A loop tryptophan is the landmark of this site on MPT63, an immunogenic protein of Mycobacterium tuberculosis. The binder is a helical miniprotein of 76 residues. All structures and binding outcomes here are computed predictions, and none has been measured.

Target: AYPITGKLGSELTMTDTVGQVVLGWKVSDLKSSTAVIPGYPVAGQVWEATATVNAIRGSVTPAVSQFNARTADGINYRVLWQAAGPDTISGATIPQGEQSTGKIYFDVTGPSPTIVAMNNGMEDLLIWEP

Starting binder: DLYDEALRILKGFNGIKEAVEIIYDGLEFIRDNDKKFLINQPYLFTESAYNATKSPEAKKFFRRILEIIEKIKKEQ

At the start, binder helices 2 and 3 surround that tryptophan, W81. Helix 3 also runs along the target's T61–Q66 loop to its N120–E123 loop. Each design edits the current lead, initially this starting binder.

## Design 1: F45A/A52T

Binder F45 lies against target S65, Q66, N120 and G121, and A52 against M122. According to the prediction, F45A/A52T makes the binder no better or worse at holding the target. A45 only grazes S65 and Q66, while T52 hydrogen-bonds to target N120 and E123. New polar contacts may offset the lost ring. Neither edit is kept.

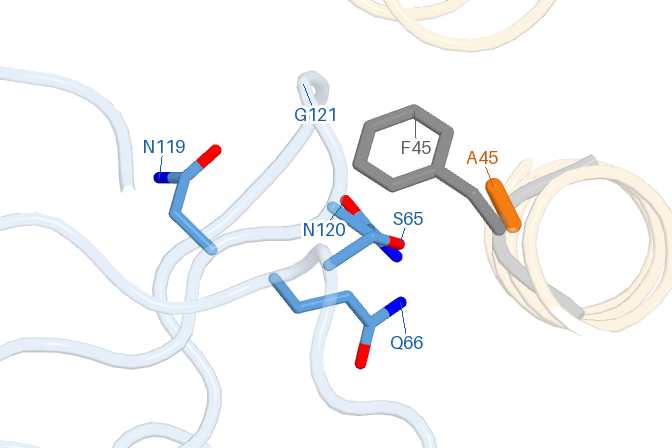
F45A beside target S65, Q66 and N120, with the old side chain gray, the new one orange and target residues blue. Throughout, dashed lines are the polar contacts of just the one model drawn; the discussion ignores those that don't recur across predictions.

## Design 2: N51Y/A52T

In helix 3, N51 touches target T17 and A52 touches target M122. The predicted result for N51Y/A52T is an improvement, and it becomes the current lead. Y51 stays on T17, while T52 hydrogen-bonds to target N120 and contacts M122 and E123. Either the larger ring or threonine's hydroxyl could be responsible.

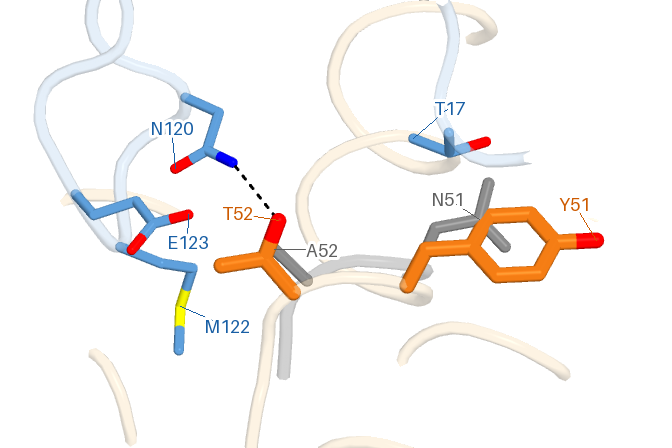
N51Y/A52T with target T17, N120, M122 and E123.

## Design 3: F29N

F29, in helix 2, rests against target Q82. In the model, F29N hurts binding badly and is dropped. N29 still touches Q82 and even hydrogen-bonds to it. A small amide probably cannot replace the ring's nonpolar bulk, whether against the target or within the binder.

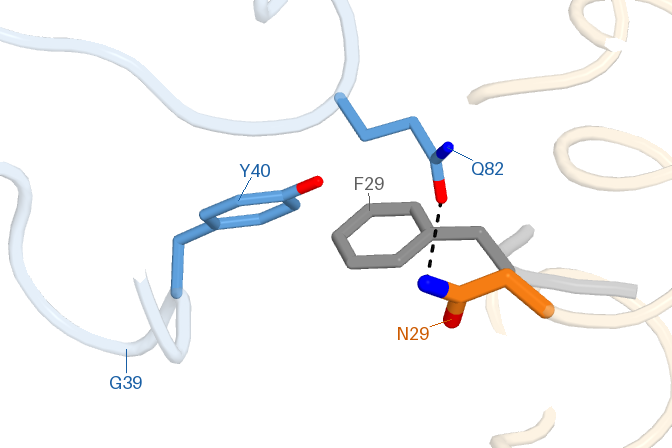
F29N with target G39, Y40 and Q82.

## Design 4: E18N/Q41H/T52N/F62L

Binder Q41, in helix 3, hydrogen-bonds to the backbone of target P62, V64 and S65. At the target's N120–E123 loop, binder E18 grazes G121, T52 bonds to N120 and F62 touches M122. In this variant the predicted interaction is greatly weakened, and the edits are discarded. The binder cannot be placed reliably, so its new contacts are unknown. Losing the glutamine's bonds is a plausible cause, but no edit is isolated.

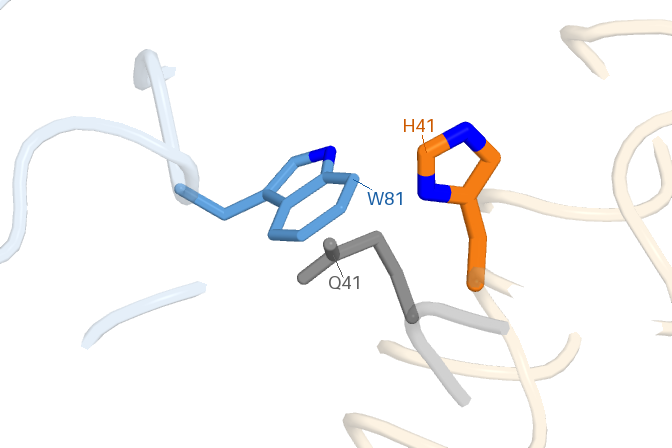
Q41H near target W81, with the old binder laid onto the new pose.

## Design 5: P42W

P42, in helix 3, sits against target W81. According to the prediction, P42W makes the binder better at holding the target, and it is carried forward. W42 contacts both W81 and S65, and binder F29 now reaches W81 too. Broader aromatic packing seems to outweigh the losses, which include the salt bridge from binder D25 to target R78.

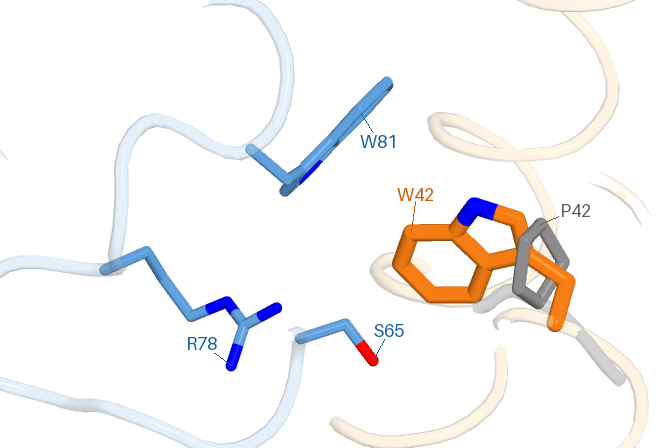
P42W with target S65, R78 and W81.

## Design 6: K35G/K36F/T52S/I65L

Binder K35, K36 and I65 make no lasting contact with the target, while T52 bonds to target N120 and E123. The computed verdict is a neutral change, so the current lead stands. S52 keeps those bonds, and the other positions remain off the interface. This suggests that threonine's methyl group is dispensable.

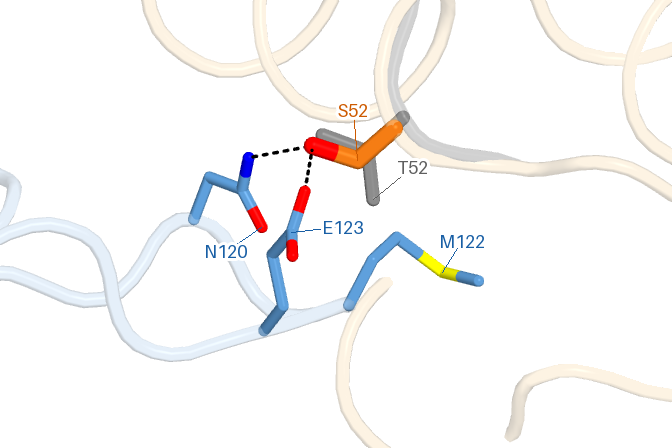
T52S with target N120, M122 and E123.

## Design 7: D25Y

D25, in helix 2, only brushes target W81. D25Y hurts predicted binding and is not kept. The tyrosine engages W81 no more closely, and binder S48 loses its hydrogen bond to target Q66. The ring apparently adds bulk without useful packing.

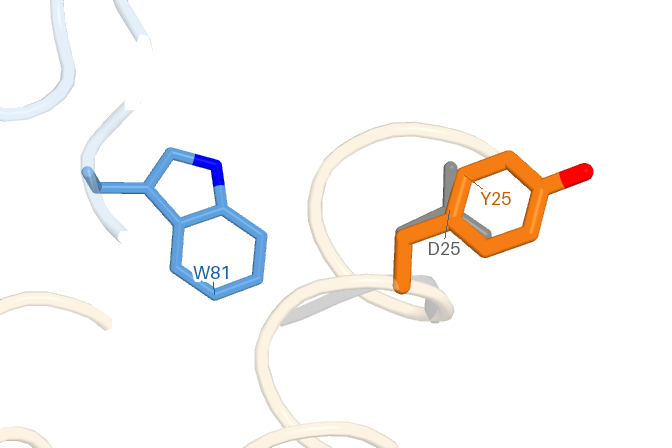
D25Y with target W81.

## Design 8: L38D/W42P/Y51N/T52S

Along helix 3, L38 and W42 touch target W81, Y51 touches T17, and T52 bonds to N120 and E123. In this variant the modelled interaction is slightly weakened, so the current lead stays. D38 hardly reaches W81 and P42 gives up target S65, while N51 and S52 retain their predecessors' contacts. Thinner nonpolar cover around W81 may explain the dip.

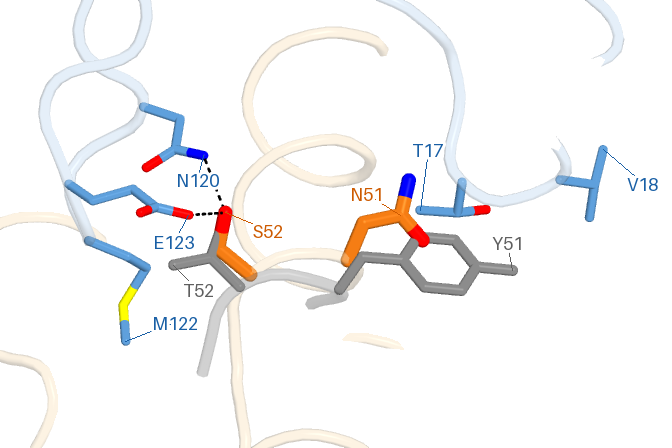
Y51N/T52S with target T17, N120, M122 and E123.

## Design 9: E18Y/Q41L

Binder E18 skims target N119 and G121, and Q41 bonds to the backbone of target P62 and V64. According to the prediction, E18Y/Q41L makes the binder far worse at holding the target, and both edits are dropped. Y18 rests on G121, while L41 bonds to target S65 through its own backbone. Leucine's side chain cannot hydrogen-bond, which is the likely problem. Both designs replacing Q41 fare badly, though both also alter position 18.

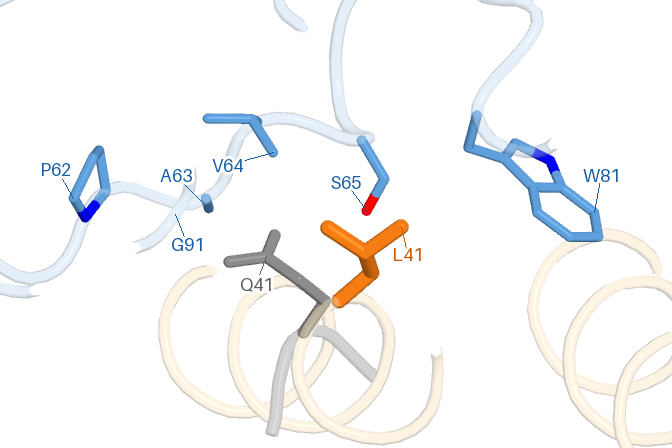
Q41L with target P62, V64, S65 and W81.

## Design 10: I16N/D25E/A49T/Y51N

Binder I16, in a loop, touches target M122, and Y51 touches T17. D25 grazes target W81, and A49 grazes N120 and M122. The predicted result is an improvement, and all four edits enter the current lead. T49 bonds to the N120 backbone and contacts M122, and the longer E25 lies against W81. N16 eases away from M122, while N51 stays on T17. The new hydroxyl and the added reach are plausible contributors, but neither is tested alone.

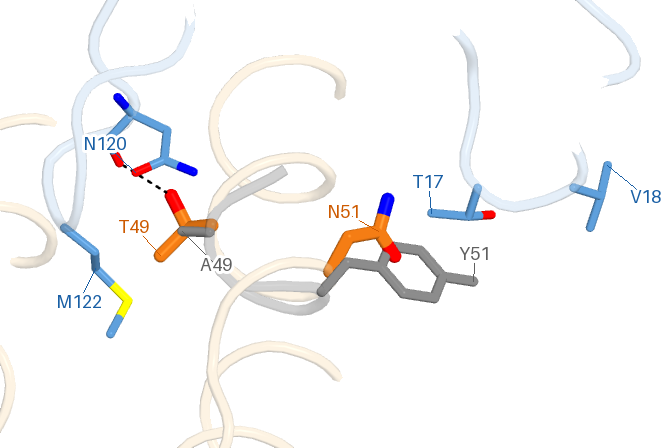
A49T/Y51N with target T17, N120 and M122.

## Design 11: N16Y/E18N

Binder N16 has only a glancing contact with target M122, and E18 lies against G121. In the model, N16Y/E18N neither helps nor hurts binding and is not adopted. Y16 settles on M122 and N18 bonds to the G121 backbone. The contacts do not explain the lack of gain.

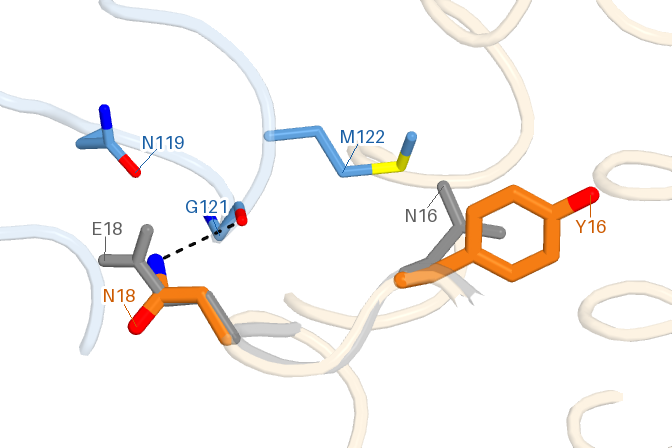
N16Y/E18N with target N119, G121 and M122.

## Design 12: E18S/K74E

E18, in helix 2, touches target G121, while K74, in helix 4, is off the interface. In the E18S/K74E variant the predicted interaction is weakened, and neither edit is kept. S18 scarcely reaches G121, E74 makes no lasting contact, and binder Q41 loses a bond to the backbone of target S65. Serine may be too short, although the distant charge reversal could also matter.

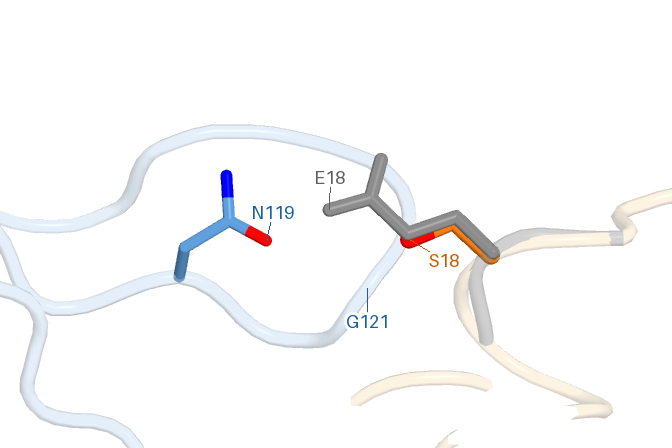
E18S with target N119 and G121.

## Design 13: F45Y

F45, in helix 3, spans target S65, Q66 and N120. According to the prediction, F45Y leaves the binder's hold about the same, so phenylalanine stays. Y45 keeps that packing and bonds to the backbone of target G121, but binder A19 loses its own bond there. One bond may simply replace the other.

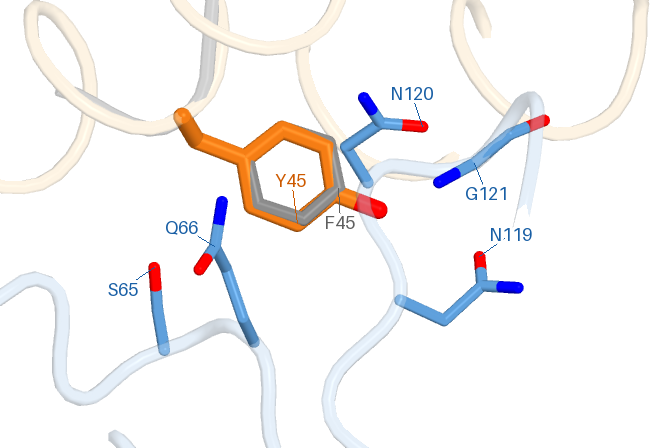
F45Y with target S65, Q66, N120 and G121.

## Design 14: T52S

Binder T52 now bonds to target N120 and leans on E123. The computed verdict for T52S is a slight improvement, and it joins the current lead. S52 hydrogen-bonds to both residues. The extra bond may explain the small gain, since in design 6, where this edit accompanies a neutral result, threonine already makes both.

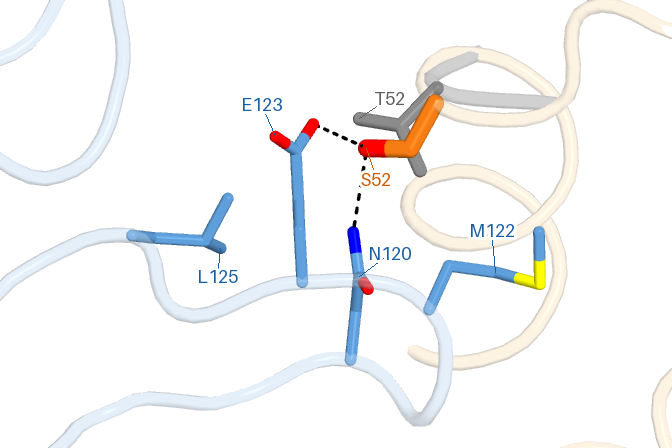
T52S with target N120, M122, E123 and L125.

## Design 15: N40Y

Binder N40, in helix 3, just brushes target T61. N40Y neither helps nor hurts predicted binding and is left out. The ring lies against T61, and binder E25 gains a salt bridge to target R78, while A19 loses contact with target M122. These contacts may count for little or cancel out.

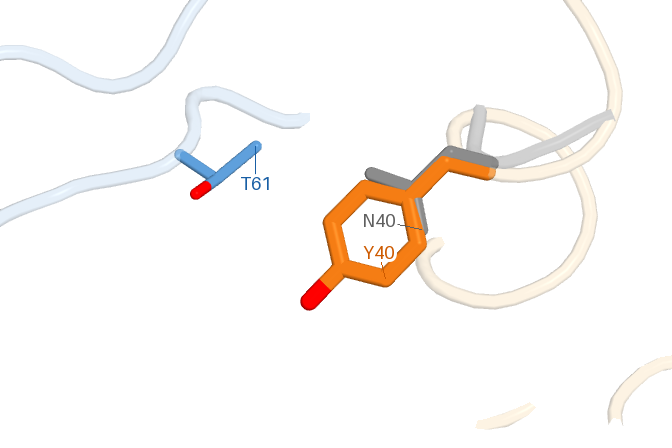
N40Y with target T61.

## Design 16: E18N/W42P

Binder E18 touches target G121, and W42 covers S65 and W81. In the E18N/W42P variant the modelled interaction is preserved, and the current lead stands. N18 bonds to the G121 backbone. P42 and binder I30 contact W81, while binder E25 and F29 lose it. Given design 5, the new bond or the repacking may compensate for the tryptophan.

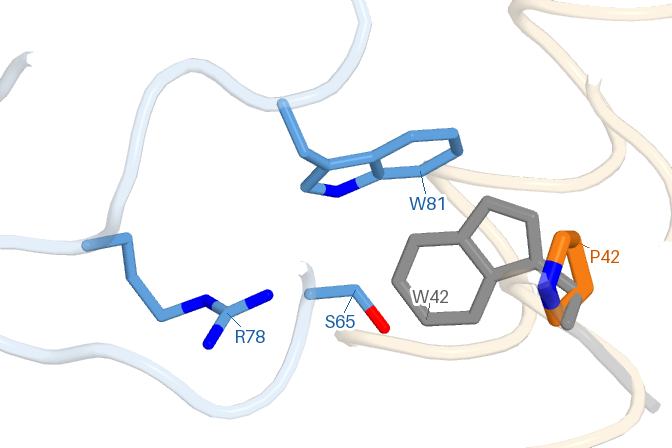
W42P with target S65, R78 and W81.

## What the target wants

The best binder is design 14, predicted to bind far better than the start, with a confidently modelled interface. It carries I16N/D25E/P42W/A49T/A52S.

Final binder: DLYDEALRILKGFNGNKEAVEIIYEGLEFIRDNDKKFLINQWYLFTESTYNSTKSPEAKKFFRRILEIIEKIKKEQ

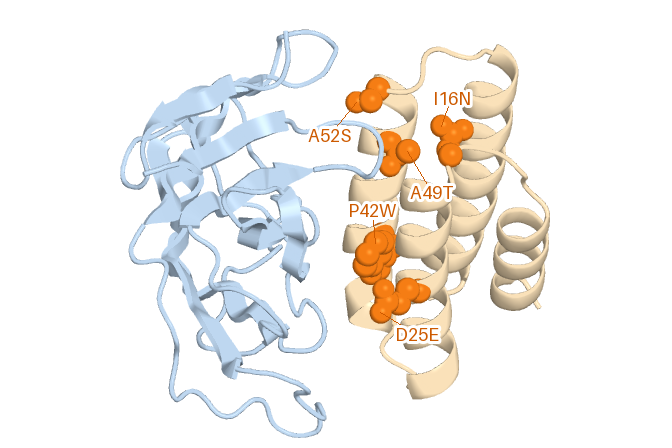
The final complex, with the target pale blue, the binder pale orange and side chains that differ from the start as orange spheres.

The predictions favor nonpolar packing around target W81 and Q82, supplied by binder F29, L38 and W42. Tryptophan at 42 helps as a single edit, although proline is tolerated alongside E18N in a later background. Along the target's T61–Q66 loop they favor glutamine at binder position 41, whose amide bonds to the backbone, with L44 and F45 packing nearby. Tyrosine does equally well at 45. At the target's N120–E123 loop they favor small hydroxyl side chains, as in binder S48, T49 and S52, though only position 52 is tested alone.

The predictions argue against asparagine at binder position 29 and tyrosine at 25. On the evidence of combined edits, they also disfavor replacing Q41 and, more tentatively, serine at 18 or aspartate at 38. Aromatic rings at 16 and 40 add contact without a predicted gain, and a new hydrogen bond is best weighed against the packing and bonds it displaces.